Edits to a nanobody designed against a viral CRAL-TRIO domain protein

The target was a CRAL-TRIO domain-containing protein from a viral metagenome.

Target sequence: MNGIIVDKNIMTIDIITLLNLRSNNISDNTIINHISSFLQSINVLIINIGKTLTISKIEKNLSFIKKIAIMFYSFQDLNIKSCKLINTPSSFSSIFKFVKPLLTKNALDVIEFEAAPKSECLF

Starting nanobody, numbered sequentially rather than by an antibody scheme: QVQLVESGGGLVQAGGSLRLSCAASGSISNVLAIGWYRQAPGKQRELVAAIILDDDPLYADSVKGRFTISRDNAKNTVYLQMNSLKPGDTAVYYCNLFRKVGDENERYWGQGTQVTVSS

The two are predicted to dock like this:
Amino acid sequence: MNGIIVDKNIMTIDIITLLNLRSNNISDNTIINHISSFLQSINVLIINIGKTLTISKIEKNLSFIKKIAIMFYSFQDLNIKSCKLINTPSSFSSIFKFVKPLLTKNALDVIEFEAAPKSECLF
Amino acid sequence: QVQLVESGGGLVQAGGSLRLSCAASGSISNVLAIGWYRQAPGKQRELVAAIILDDDPLYADSVKGRFTISRDNAKNTVYLQMNSLKPGDTAVYYCNLFRKVGDENERYWGQGTQVTVSS
């Protein structure tokens, strides 16, 4: 599926590409099913945020983003050892506030940021 | 505190049907996801069906068209209607509930109910 790359134990998710799939009539459940089929076999997650991602784009897609986060949390037996966020925009701390309530404290401990931004990283 | 109690499992012939129930006890609020998982001997636990944020149900490809998840919010109960059962559906079926209380996320699992499908 465009926007999701699995290579052995590493899954890469391109957020902007996934949001564009929704705009092109791909159902949320089709995307979620595809991701969920790999969750038992991966232990590294790379999330490509995208420098052009805006708060407006996130707000328009917030229910889908919450469903993705809840799906990852619902799999309590996941072996995710590392979660890296790359290409984060300057507004990312505000974006993360919409998603943060859906993450466990344990998931927050494994999240890494590219280019350690200032106080806007909050974590 | 929340407790989940599954029921409705048992032995059934291939092609048969079962209806699983999962009753949640206690005060239930802010449920974000509820669903059914299964684990066959020697295999990892896998998602069967779920309802996330009260959206349309999500199904594993192996059960799509045969299984139906539904929820009765008044009774705090989720159901799994399993039709056209196959021997490959033999597993322990677990109910799972995920909710938010204040700033904390809470996950609950039932103890499981055995489903055995004979050929």

All structures and outcomes described here were predicted computationally, and none has been tested by experiment.

In round 1, adding L32F and P57V to the starting binder was predicted to make binding weaker. Binder L32, in CDR1, had packed on target I70, and the backbone of P57, in CDR2, had hydrogen bonded to target N29. The variant could not be placed reliably, and the two effects could not be separated. The starting design remained the parent.

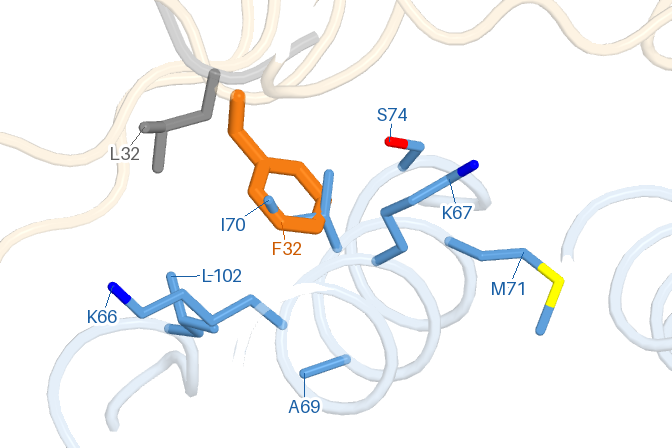
L32F near target K66, K67 and I70, with the variant overlaid on the parent's pose; in all close-ups the old side chain is gray, the new one orange and target residues blue. Here and below, any dashes link polar atoms that lie close in one sampled model; the text goes by what most predictions agree on, which may be fewer bonds.

In round 2, predicted affinity for the P57F variant went up, and it became the parent. The backbone at position 57 now hydrogen bonded to target N33 as well as N29. Replacing proline frees a backbone NH and relaxes the loop, which may have mattered more than the aromatic ring. The pose also shifted: binder D56 gained packing and a salt bridge with target K67, and framework Y37 moved from target F75 to Q76. Binder D55 stopped packing on K67, and L58 left target N29.

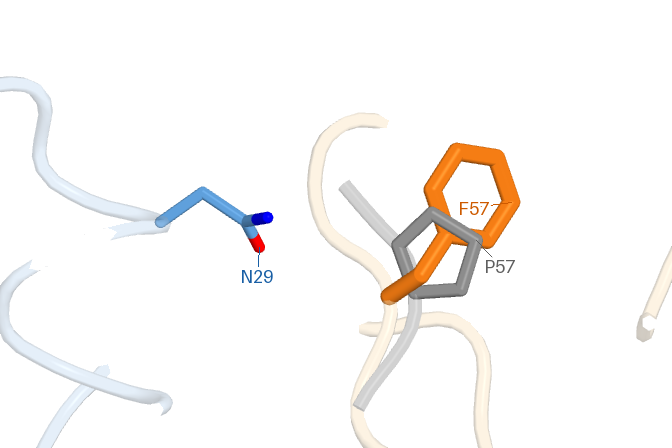
P57F beside target N29, with the earlier binder overlaid on the variant's pose.

In round 3, when F98L was applied, modelled binding persisted about unchanged. This CDR3 phenylalanine had packed on target Y73 and V110. Leucine kept only the Y73 contact, while binder D55 regained its packing on target K67. A smaller hydrophobic side chain thus seemed sufficient against the tyrosine ring. The edit was not carried forward from this round.

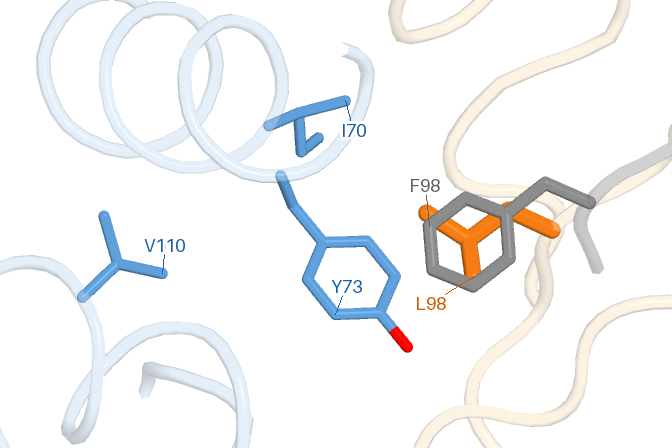
F98L with target I70, Y73 and V110.

In round 4, D56Y appeared strongly unfavorable to predicted binding when placed in the parent. The CDR2 aspartate had packed on target N29 and K67 and formed a salt bridge with the lysine. The variant had no dependable pose, but a large, rigid ring may have been hard to fit between those residues. The parent was kept.

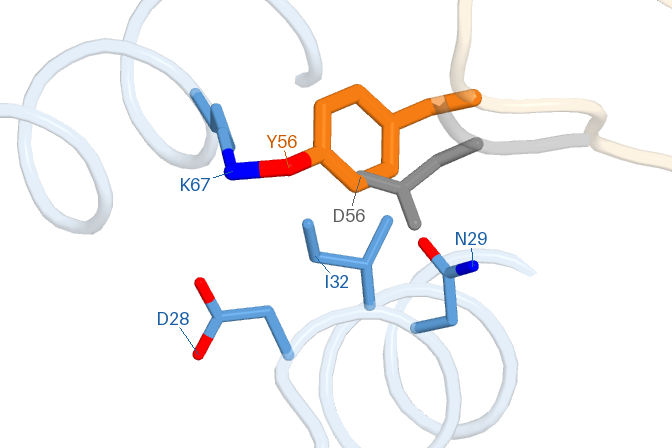
D56Y with target D28, N29, I32 and K67.

In round 5, adding D56E to the binder was expected to make binding weaker, and the edit was dropped. Glutamate preserved the charge that had paired with target K67 and was longer by only one methylene, yet its placement was uncertain. Negative charge alone evidently did not satisfy this position, and the length or shape of the side chain probably mattered.

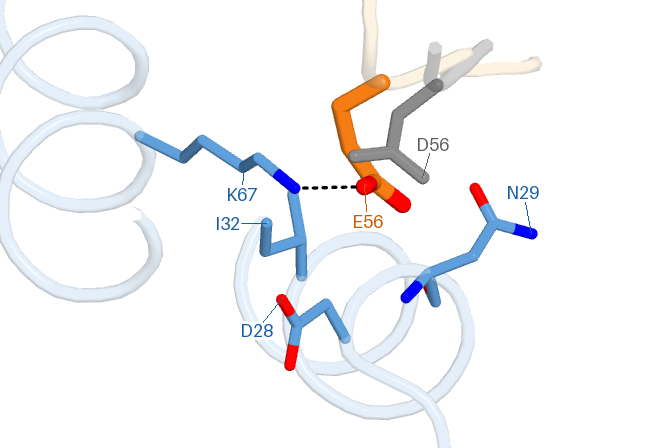
D56E with target D28, N29, I32 and K67.

In round 6, predicted affinity for the R107A variant went down sharply. Binder R107, in CDR3, had hydrogen bonded to the backbone of target Y73. Alanine could not make that side-chain bond and may also have altered the loop's conformation. With no reliable model of the complex, the cause stayed open, and the parent was unchanged.

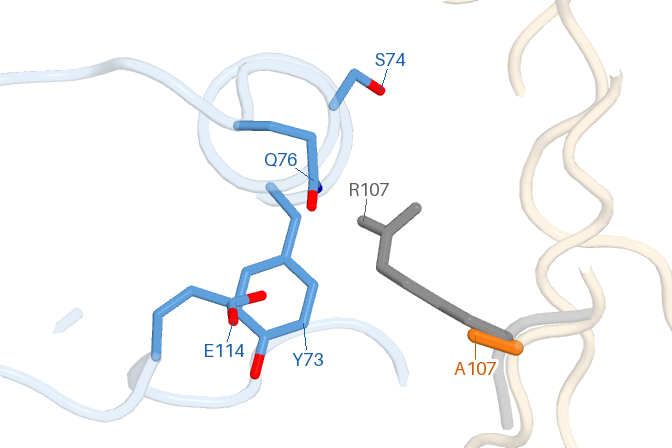
R107A near target Y73, S74 and Q76, with the variant overlaid on the parent's pose.

In round 7, when F57G and L58K were applied, modelled binding weakened greatly, and both were discarded. The backbone of binder F57 had bonded to target N29 and N33, while L58 had packed on target M71 and F75. No clear pose emerged. Glycine may have loosened CDR2, and lysine would have brought a charge to a hydrophobic patch, but neither effect was isolated.

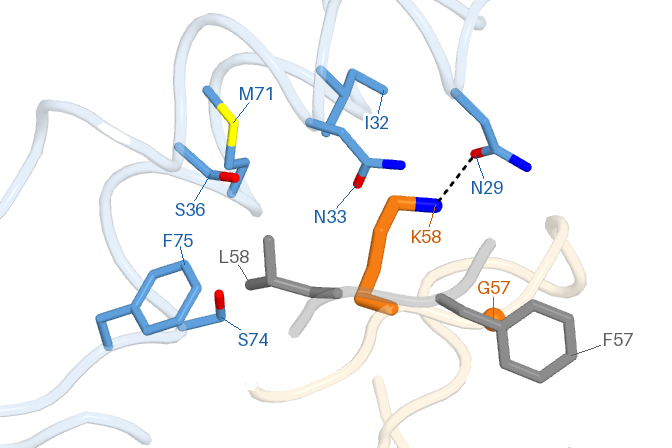
F57G and L58K with target N29, N33, M71 and F75.

In round 8, the pair D56L and L58F appeared strongly unfavorable to predicted binding. It removed the charge that binder D56 had offered target K67 and enlarged the side chain resting on target M71 and F75. The variant could not be positioned with confidence, and this round alone did not show which edit was responsible. The parent was retained.

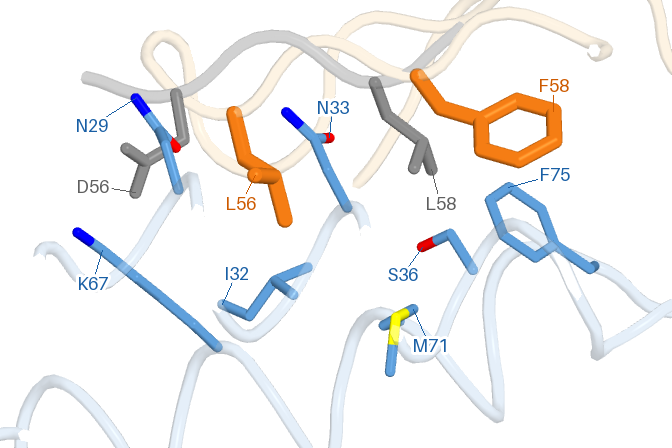
D56L and L58F with target N29, I32, K67, M71 and F75.

In round 9, adding F57Y and L58Q was predicted to make binding much weaker, and neither was kept. Tyrosine could in principle preserve the backbone bonds to target N29 and N33, whereas glutamine put a polar amide where leucine had met target M71 and F75. That made L58Q the more plausible cause, although the pose was unresolved and the edits were not tested separately.

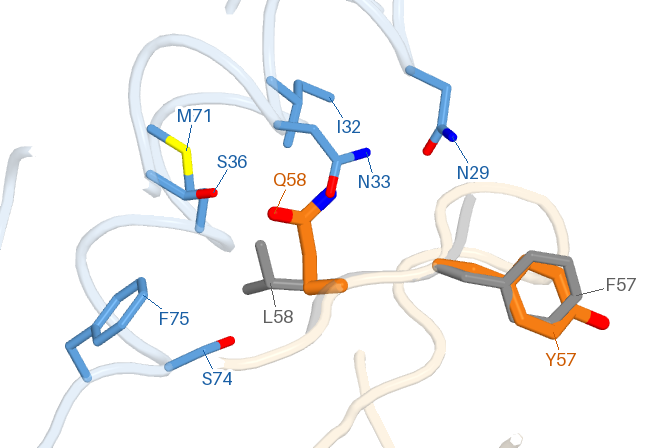
F57Y and L58Q near target N29, N33, M71 and F75, with the variant overlaid on the parent's pose.

In round 10, predicted affinity for the I52W variant fell steeply. Binder I52, in CDR2, had packed against K67, I70 and M71 on a target helix. The tryptophan variant found no convincing pose, suggesting that this closely packed position had little room for a double ring. Isoleucine was retained.

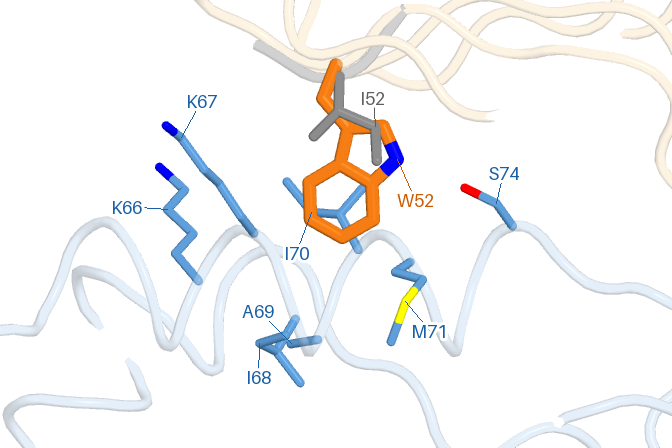
I52W near target K67, I70 and M71, with the variant overlaid on the parent's pose.

In round 11, when L32R was applied, modelled binding weakened markedly. In this parent, binder L32 packed on target V110. A long, charged arginine was probably a poor substitute at that small hydrophobic contact, though the prediction was too uncertain to show where it would lie. The parent stayed the same.

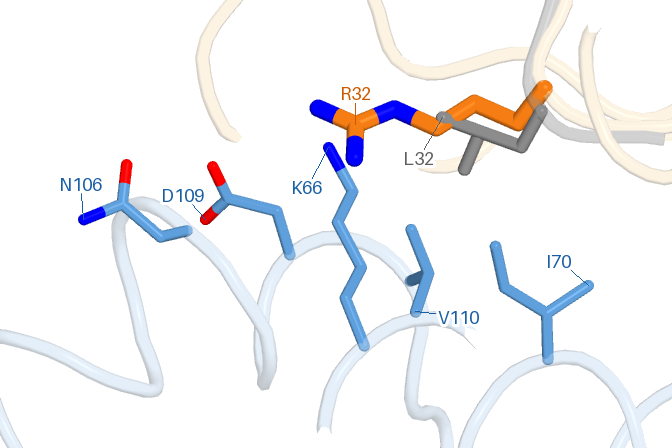
L32R near target K66, I70, D109 and V110, with the variant overlaid on the parent's pose.

In round 12, Y59V together with F98P appeared very unfavorable to predicted binding, and both were set aside. Binder Y59, in CDR2, had only grazed target N33, whereas F98 had packed on target Y73 and V110. No trustworthy pose was obtained. Proline might have distorted the base of CDR3 and lost that packing, but a contribution from Y59V could not be excluded.

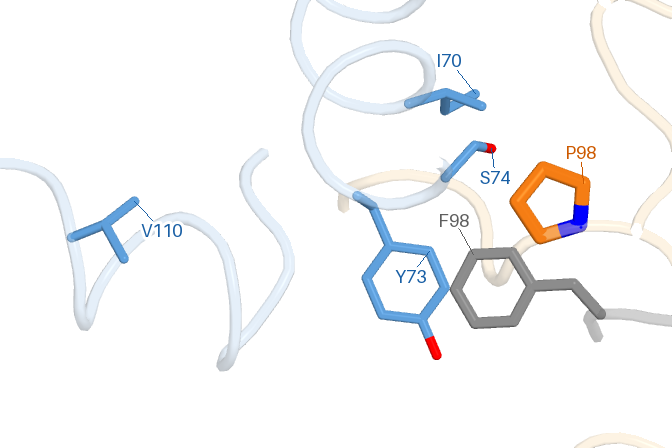
F98P with target I70, Y73, S74 and V110.

In round 13, adding L32F alone was expected to make binding much weaker, and it was not kept. The leucine's contact with target V110 gave way to an uncertain pose. Since phenylalanine and arginine both fared poorly, position 32 seemed to need modest size, and hydrophobicity alone was not enough. L32F might therefore also have contributed to the loss in round 1, although that parent differed.

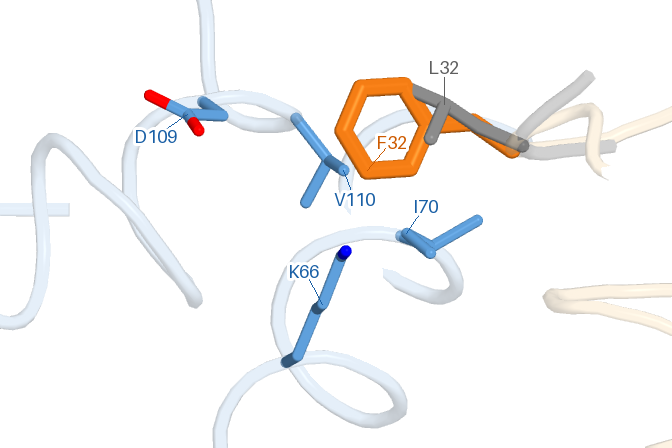
L32F near target K66, I70 and V110, with the variant overlaid on the parent's pose.

In round 14, predicted affinity for the R107N variant went down, though less than it had with alanine. Asparagine can donate a hydrogen bond but may have been too short to reach the backbone of target Y73 as arginine had. The variant could not be placed well enough to check this, and the parent was kept.

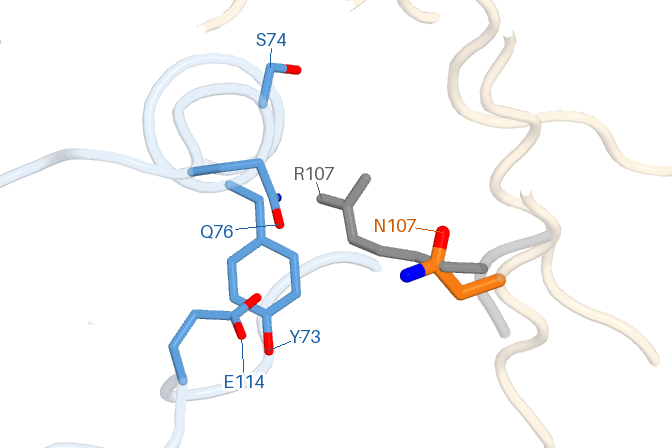
R107N near target Y73, S74 and Q76, with the variant overlaid on the parent's pose.

In round 15, when D56L was applied alone, modelled binding strengthened greatly, and the variant became the parent. Leucine gave up the salt bridge with target K67, but still packed on that residue and N29 and additionally reached target I32. Binder D55 gained a backbone hydrogen bond to N29, and F98 gained packing on target I70. Leucine branches like aspartate but is nonpolar, so it probably suited I32 and the hydrocarbon stem of K67 better than the charged side chains or the bulky tyrosine. The result also pointed to L58F as the likely liability in round 8.

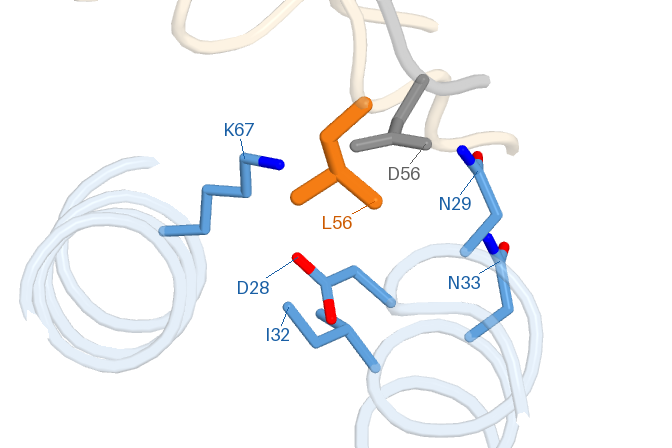
D56L with target N29, I32, N33 and K67.

In round 16, F98L combined with R107P appeared favorable to predicted binding, and both were carried into the new parent. At binder position 98, leucine kept the packing on target Y73 and lost that on I70. Proline at 107 only brushed Y73, where arginine had both packed and hydrogen bonded to the backbone, while framework R45 gained a hydrogen bond to target Q76. These contacts did not readily explain the gain. Proline may have stiffened CDR3 in a way that alanine and asparagine could not, but it was never tested alone, and F98L had been neutral only in an earlier parent.

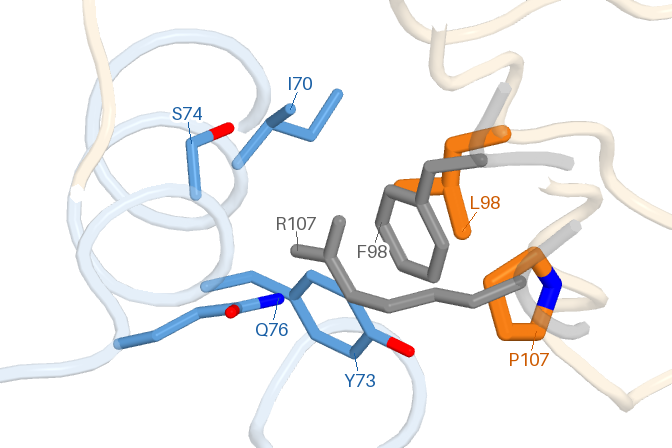
F98L and R107P with target I70, Y73, S74 and Q76.

In round 17, adding N105P was predicted to make binding essentially no different. Binder N105, in CDR3, had lain at the fringe of target Y73 and L102, and proline packed on Y73. The closer contact brought no clear benefit, perhaps because the position was peripheral, and the edit was not retained.

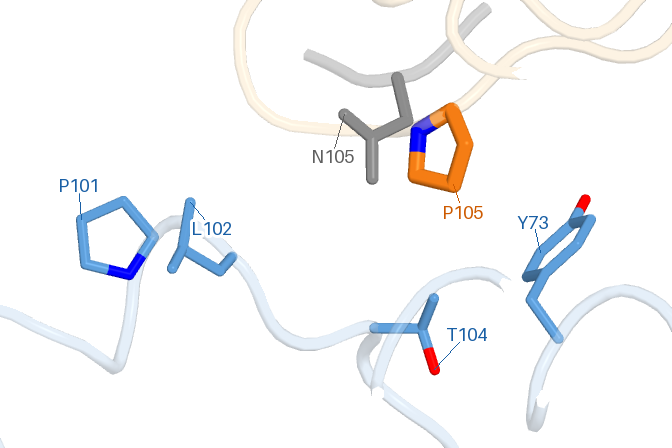
N105P with target Y73, P101, L102 and T104.

The best design overall was that of round 16, carrying D56L, P57F, F98L and R107P. It was predicted to bind far better than the starting nanobody, although its modelled interface was only moderately certain.

Final nanobody: QVQLVESGGGLVQAGGSLRLSCAASGSISNVLAIGWYRQAPGKQRELVAAIILDDLFLYADSVKGRFTISRDNAKNTVYLQMNSLKPGDTAVYYCNLLRKVGDENEPYWGQGTQVTVSS

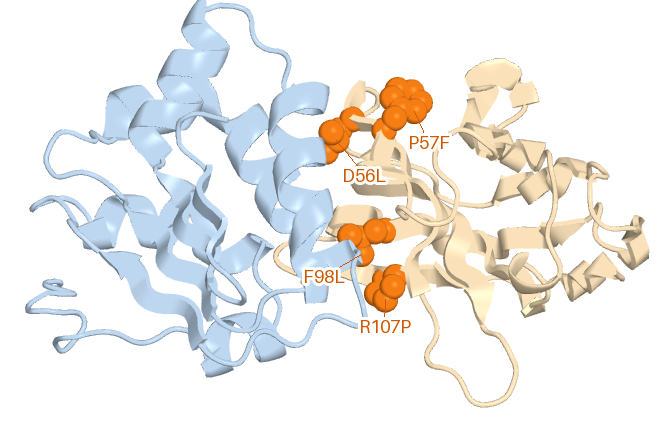
The final complex, with the target in pale blue, the binder in pale orange and the side chains that differ from the start as orange spheres.

For this target, the predictions favored an interface carried largely by CDR2, with medium-sized aliphatic side chains against the target's helices. Binder I52 and L53 together covered target K66, K67, I70 and M71, and L32 also packed on I70. Binder L56 lay against target N29, I32 and K67, and L58 against M71. Polar contacts completed this patch: the backbones of binder D55 and F57 bonded to target N29, F57 also bonded to N33, and D55 supplied a salt bridge to K67. Phenylalanine was preferred to proline at 57, possibly for its backbone freedom.

In CDR3, the predictions accepted leucine or phenylalanine at 98 against target Y73, and favored proline at 107 in the company of L98. The binder's framework met target S74, F75 and Q76 through packing by Y37, L47 and W109 and hydrogen bonds from Y37 and R45, although none of these positions was varied.

The predictions disfavored large aromatic side chains at binder positions 32, 52 and 56, arginine at 32, glutamate at 56, and alanine or asparagine in place of R107. Every variant that replaced L58 also fared much worse, though always with a second edit present. Overall, they favored well-fitted nonpolar packing over added bulk or charge, even at the cost of a salt bridge.